Biochemist: A phenylalanine on a β-strand stands out at this site on arsenate reductase from a Rhodospirillaceae bacterium.

The target is: MIYMYGLKNCDSCRKAIKWLSTESIPLMFHDFSTQGLDPKKLDGWLIKTDWNVLLNRRSMTWRKIQDLKKQDLNKARARDLMLAHFNLIKRPVFEIQKKVLIGATLDIFNMIEKLNRR

The starting nanobody is: QVQLVESGGGLVQAGDSLRLSCAASGRTSSINDMAWFRQAPGKEREFVAAIIEQLGVDYYADSVRGRFTISKDNAKNTVNLRMNSLKSEDTAIYYCAASTSKEIRITRSESYFDYWGQGTQVTVSS

Modelled complex:
Amino acid sequence: MIYMYGLKNCDSCRKAIKWLSTESIPLMFHDFSTQGLDPKKLDGWLIKTDWNVLLNRRSMTWRKIQDLKKQDLNKARARDLMLAHFNLIKRPVFEIQKKVLIGATLDIFNMIEKLNRR
Amino acid sequence: QVQLVESGGGLVQAGDSLRLSCAASGRTSSINDMAWFRQAPGKEREFVAAIIEQLGVDYYADSVRGRFTISKDNAKNTVNLRMNSLKSEDTAIYYCAASTSKEIRITRSESYFDYWGQGTQVTVSS
């Protein structure tokens, strides 16, 4: 089973959903805005990937955060920001066969297809 | 409770088109996803097509992709299956299915769908 986390109205998430549906790949989708974010889930992602990779610095949410809160970021501080503001998490996040993949790029789709066949 | 009633089945020639309809009644506001399945004689019931309202997508079994189109008429609480370029292999009983699950899924699994119609026969002669 492939799990996908994000926002159903986000362009990257819609691109991935369309690709998965066209390929008839089974998917469980979790929408942060309607279903929330489990801290244990985020902690699991932070074990398997770099917090710098997961943090979305291009969102309007990021621009609205006070500069003092963004100084000297580390894993713990980035975690607290992402729990408070799920728009700060890059989307989509895929969980497949204990791996965490981030984004809706061709490379990510190729990895998903490869893993789904095993 | 949700009740589903299929219609539009019949006997057609290979290459023909046919349109199936599934009317939903009862507590239809709780329906999140609808699908068509089919069962040919001596075979297990298999997935045909689904429409997932929560994701705004529709998807198809490989054997029908490009020939069949699922659509929903929200005003009538009906889901339709337009079947083009029919083949003898499409001969089956077609079942409408619905899910009231709040889970958001792309799946072909029968167990995801809680409500089922009684089916409508489609026979494609060569």

How do they meet?

Structural biologist: Every structure and binding effect here is a computed prediction, not a measurement. Numbering runs sequentially along each chain; the residues we discuss below 40 are the target's, and those above 50 the binder's. CDR3 pairs its backbone with Leu27 and that phenylalanine, Phe29, while CDR2 covers Ile17 and Ser21 on a helix. Framework residues Tyr60 and Arg65 hydrogen-bond to Ser24.

Biochemist: The first step combines Gly56 to Asn in CDR2 with Arg105 to Pro and Ile106 to Leu in CDR3. What happens?

Structural biologist: It underperforms badly in silico, with no reliable docking. Gly56 has no steady contact, but Arg105 lies against Met28, and Ile106 touches Leu20, Ser21 and Leu27. Proline may distort the paired backbone, though no single replacement can be blamed.

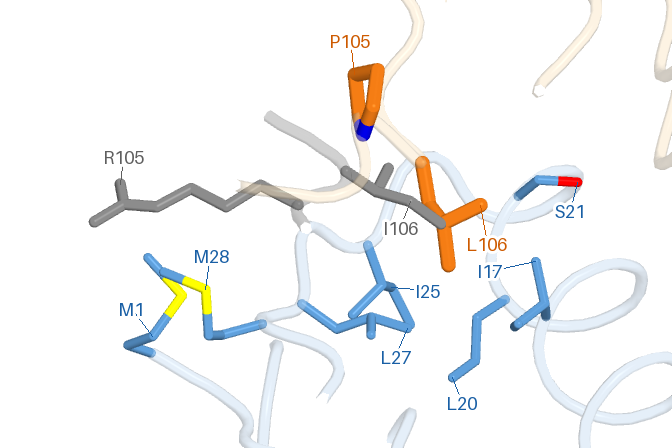
Ile106 to Leu and Arg105 to Pro near Leu20, Ser21, Leu27 and Met28, with old side chains gray, new ones orange and target residues blue. Here and below, any dashes link polar atoms that lie close in one sampled model; the text counts only contacts that most of the models share.

Biochemist: And Asp58 to Pro with Tyr59 to Arg, both in CDR2?

Structural biologist: The pair underperforms the start, our incumbent, by a wide margin in silico. Tyr59 rests on Ser21, which Asp58 only grazes. Losing the ring or constraining the backbone could explain why no trustworthy complex emerges.

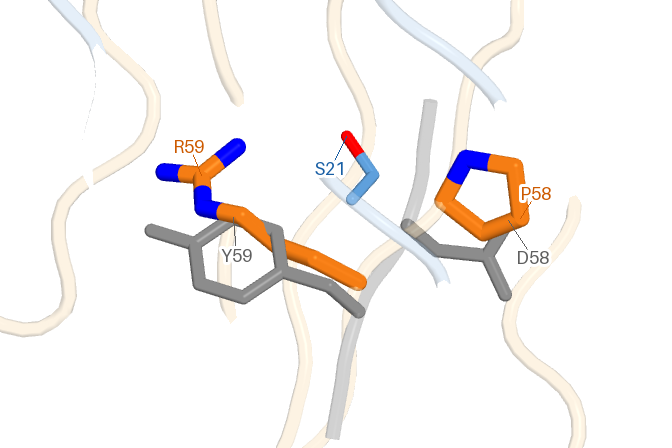
Tyr59 to Arg and Asp58 to Pro beside Ser21.

Biochemist: What about Glu103 to Arg and Ile104 to Leu in CDR3?

Structural biologist: They underperform heavily in silico, leaving the placement uncertain. Originally Glu103 touches Met28, and Ile104 meets Phe29 through both side chain and backbone. Either the charge reversal or the altered branching might matter.

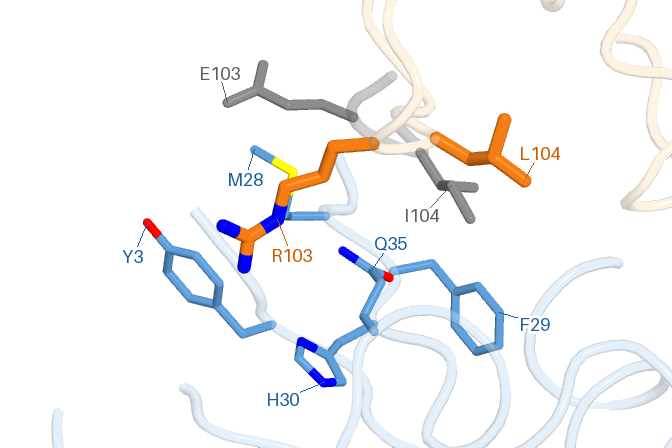
Ile104 to Leu and Glu103 to Arg near Met28, Phe29 and Gln35.

Biochemist: Gly56 to Ser with Ile104 to Pro?

Structural biologist: This underperforms severely in silico and finds no dependable fit. Proline lacks an amide hydrogen, which could break the pairing with Phe29; serine may also disturb a turn that suits glycine.

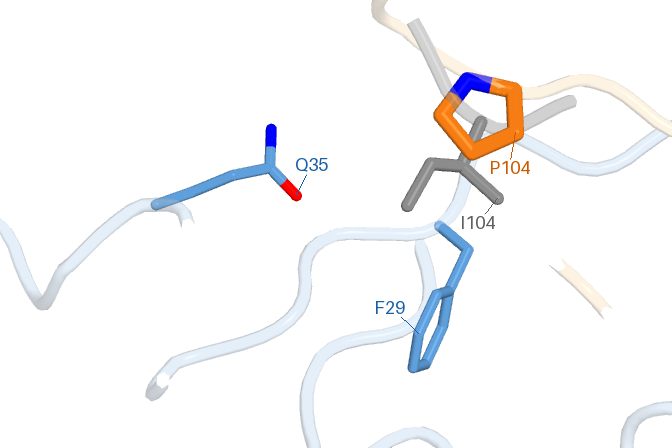
Ile104 to Pro beside Phe29 and Gln35.

Biochemist: How do Asp58 to Leu and Ile104 to Thr fare?

Structural biologist: They underperform sharply in silico, with the docking unresolved. Threonine keeps isoleucine's branching but offers Phe29 less nonpolar surface, a plausible cost that cannot be separated from the change at 58.

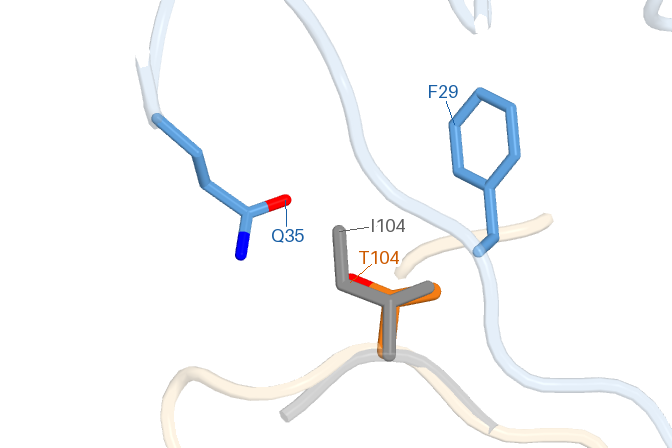
Ile104 to Thr near Phe29 and Gln35.

Biochemist: Suppose Ile104 to Leu comes with Arg105 to Pro.

Structural biologist: In silico, that underperforms greatly. The contacts with Phe29 and Met28 give way to no credible arrangement. Proline sits between two backbone-paired residues, so it may bend a stretch that needs to stay extended.

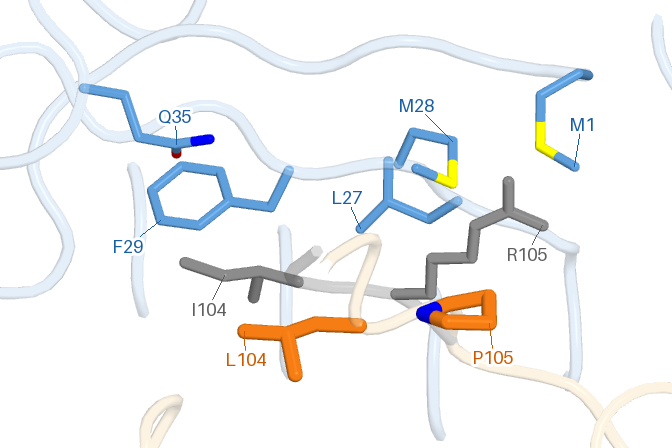
Ile104 to Leu and Arg105 to Pro near Leu27, Met28 and Phe29.

Biochemist: What of Gln54 to Arg and Asp58 to Gln in CDR2?

Structural biologist: This outperforms the start in silico and becomes the incumbent. Before and after, position 54 only brushes Lys8 and position 58 only brushes Ser21, so contacts do not explain the gain.

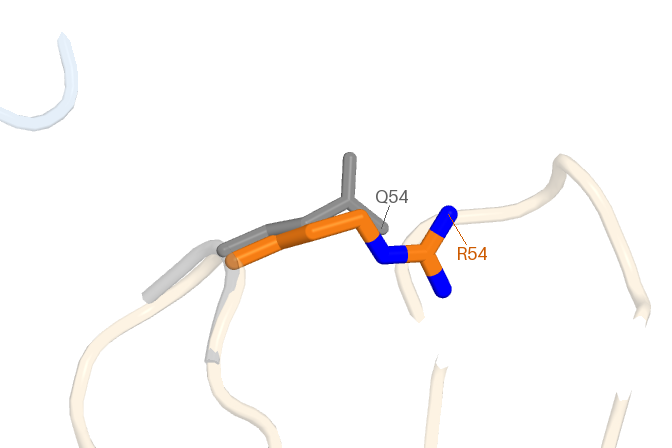
Gln54 to Arg, with no target residue close enough to draw.

Biochemist: On that design, Leu55 to Phe in CDR2 with Ile104 to Leu?

Structural biologist: The combination underperforms by far in silico, without a convincing complex. Leu55 lies against Ile17 and Phe29, so both replacements reshape the packing around the same target ring, perhaps awkwardly.

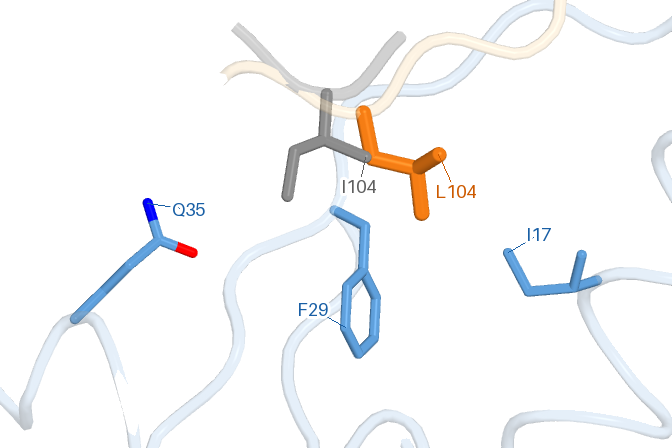
Ile104 to Leu near Ile17, Phe29 and Gln35.

Biochemist: And Leu55 to Phe, Tyr59 to Phe and Ile104 to Leu together?

Structural biologist: They underperform the incumbent in silico, though less severely. Phe55 and Leu104 keep their predecessors' contacts, while Phe59 moves from Ser21 to the loop of Ser24, Ile25 and Pro26. Only position 59 differs from the previous step, so removing its hydroxyl seems to help in this background.

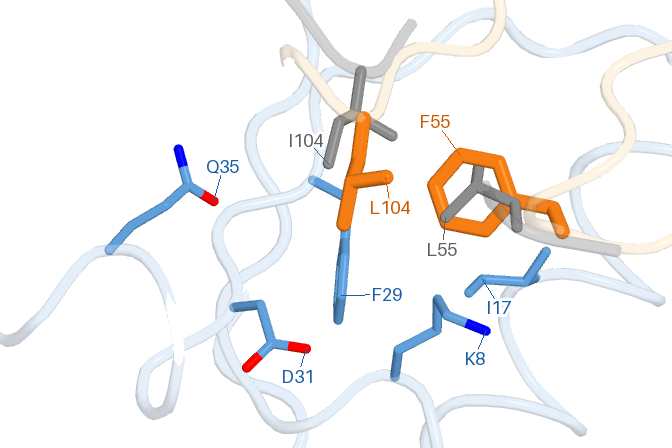
Ile104 to Leu and Leu55 to Phe around Lys8, Ile17 and Phe29.

Biochemist: Glu103 to Ile with Ile104 to Ser?

Structural biologist: That underperforms steeply in silico, and the binder cannot be placed with assurance. Isoleucine could suit Met28, but small, polar serine probably leaves Phe29 poorly covered.

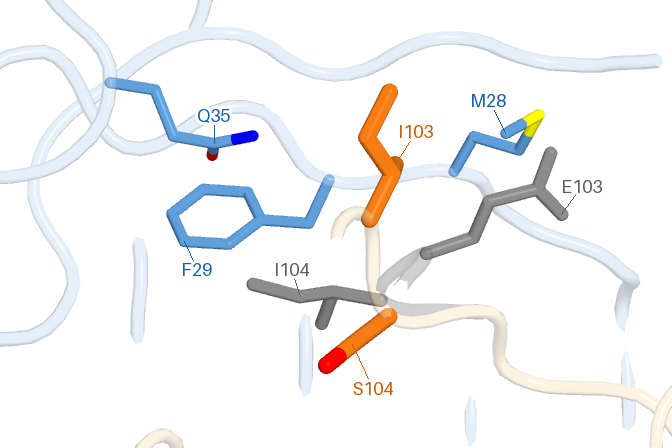
Ile104 to Ser and Glu103 to Ile near Met28 and Phe29.

Biochemist: What comes of Tyr59 to Met and Ile104 to Phe?

Structural biologist: The design underperforms in silico. Phe104 keeps the Phe29 contacts and reaches Gln35, but Met59 touches Ser24 instead of Ser21, and Ile106 loses Leu20. The bulkier ring or the flexible methionine may shift the fit.

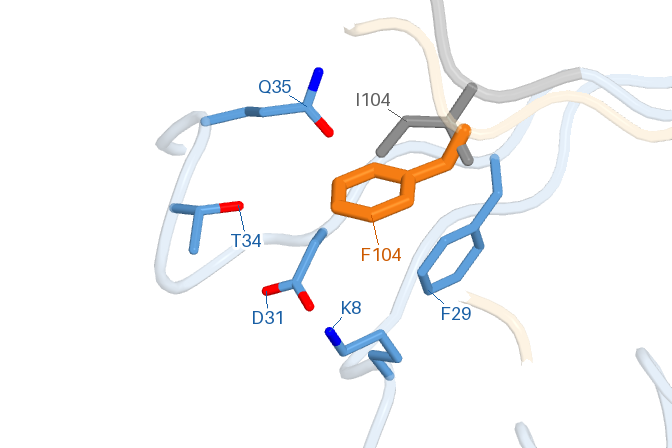
Ile104 to Phe near Phe29, Asp31 and Gln35.

Biochemist: Tyr59 to Phe with Arg105 to Ile?

Structural biologist: This pair underperforms in silico. The new side chains still meet Ser21 and Met28, and Arg108 settles against Ser24. However, Val57 leaves Ser21, and hydrogen bonds from Tyr60 to Ser24 and from Arg65 to the Thr22 backbone disappear, which may be the cost.

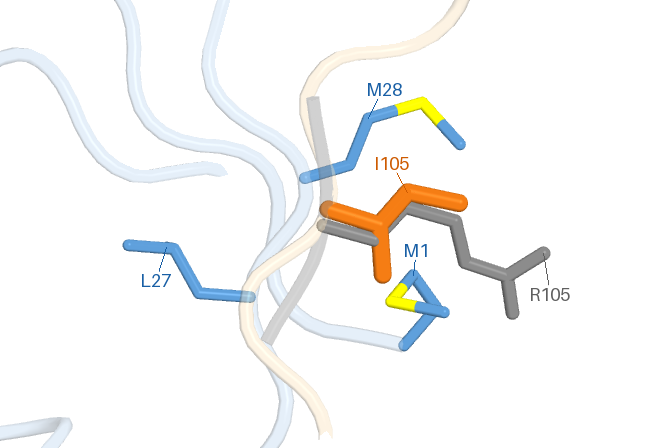
Arg105 to Ile near Met1, Leu27 and Met28.

Biochemist: How about Ile104 to Leu with Arg108 to His in CDR3?

Structural biologist: It outperforms the incumbent in silico and takes its place. Leu104 preserves the Phe29 contacts. Where Arg108 only skimmed Ser24, the shorter histidine hydrogen-bonds to it, while Arg65 loses its own bond there. The new bond may help, though neither replacement is isolated. Evidently leucine at 104 is acceptable in some company.

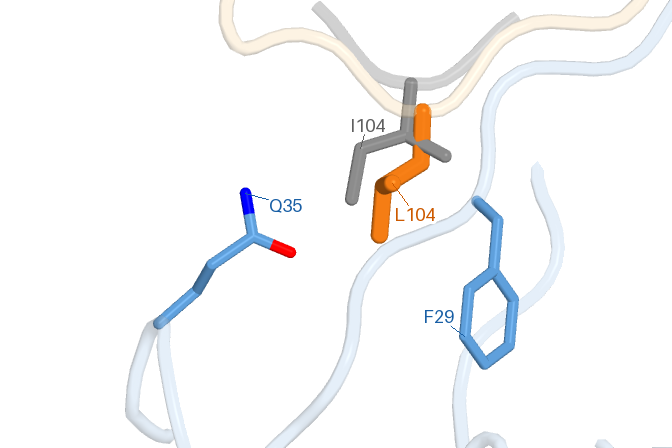
Ile104 to Leu beside Phe29 and Gln35.

Biochemist: Then Ile52 to Phe, Leu55 to Phe and Tyr59 to Phe, all in CDR2?

Structural biologist: The trio outperforms in silico and is carried forward. Phe55 adds Lys8 to Ile17 and Phe29, and Phe59 spreads from Ser21 across Ser24, Ile25 and Pro26. Leu104 gains Lys8, His108 gains Pro26 and Arg65 recovers its Ser24 bond, although Ile106 loses Leu20, Ser21 and Pro26. The flat rings plausibly cover more nonpolar surface. Position 52 has no steady contact either way, so any effect there is probably indirect.

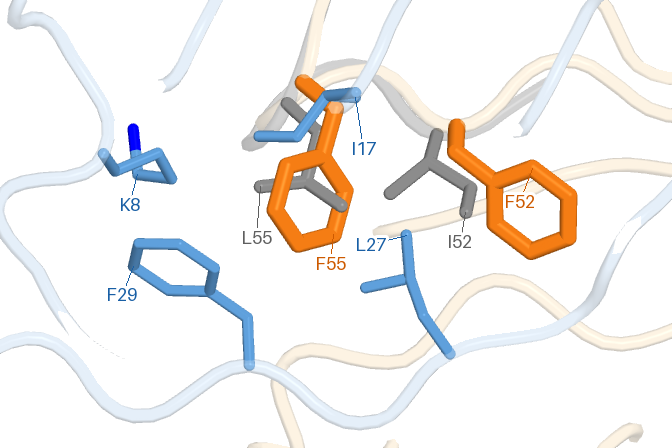
Leu55 to Phe and Ile52 to Phe, with Lys8, Ile17, Leu27 and Phe29.

Biochemist: And Phe59 to Thr with Arg105 to Ile?

Structural biologist: In silico, this underperforms the incumbent by a large margin. Ile105 still touches Met28, but Thr59 retains only Ser21, and His108 shifts from Pro26 to Ser24. Threonine seems too small to span the loop, although Ile105 may share the blame.

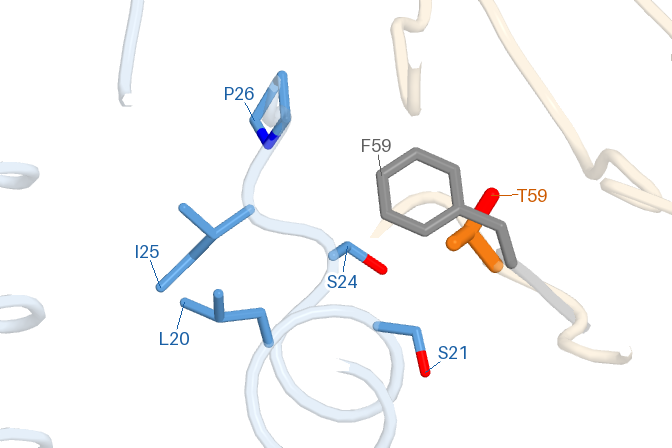
Phe59 to Thr near Ser21, Ser24, Ile25 and Pro26.

Biochemist: Which design is best overall?

Structural biologist: The one carrying Phe52, Arg54, Phe55, Gln58, Phe59, Leu104 and His108. It far outperforms the start in silico, with a confidently predicted interface.

Its sequence is: QVQLVESGGGLVQAGDSLRLSCAASGRTSSINDMAWFRQAPGKEREFVAAIFERFGVQFYADSVRGRFTISKDNAKNTVNLRMNSLKSEDTAIYYCAASTSKELRITHSESYFDYWGQGTQVTVSS

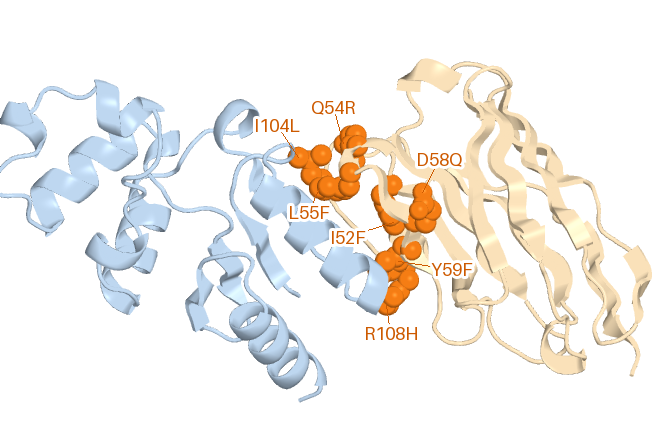
The final complex, with the target pale blue, the binder pale orange and side chains that differ from the start as orange spheres.

Biochemist: So what does this target want?

Structural biologist: The predictions favor an extended CDR3 whose backbone pairs with Phe29 and Leu27, using aliphatic side chains at 104 and 106, with Glu103 and Arg105 flanking Met28. They favor phenylalanine at 55 against Lys8, Ile17 and Phe29, and at 59 across Ser21 and the Ser24 loop, with His108 beside Pro26. Hydrogen bonds from the Arg54 backbone to Lys8, from Tyr60 to Ser24, and from Arg65 to Thr22 and Ser24 complete the modelled interface.

They disfavor designs with proline at 58, 104 or 105, small polar residues at 104, nonaromatic ones at 59, or isoleucine at 105. These preferences all come from combined replacements, and context matters: Phe55, Phe59 and Leu104 each appear in losing designs as well as the best.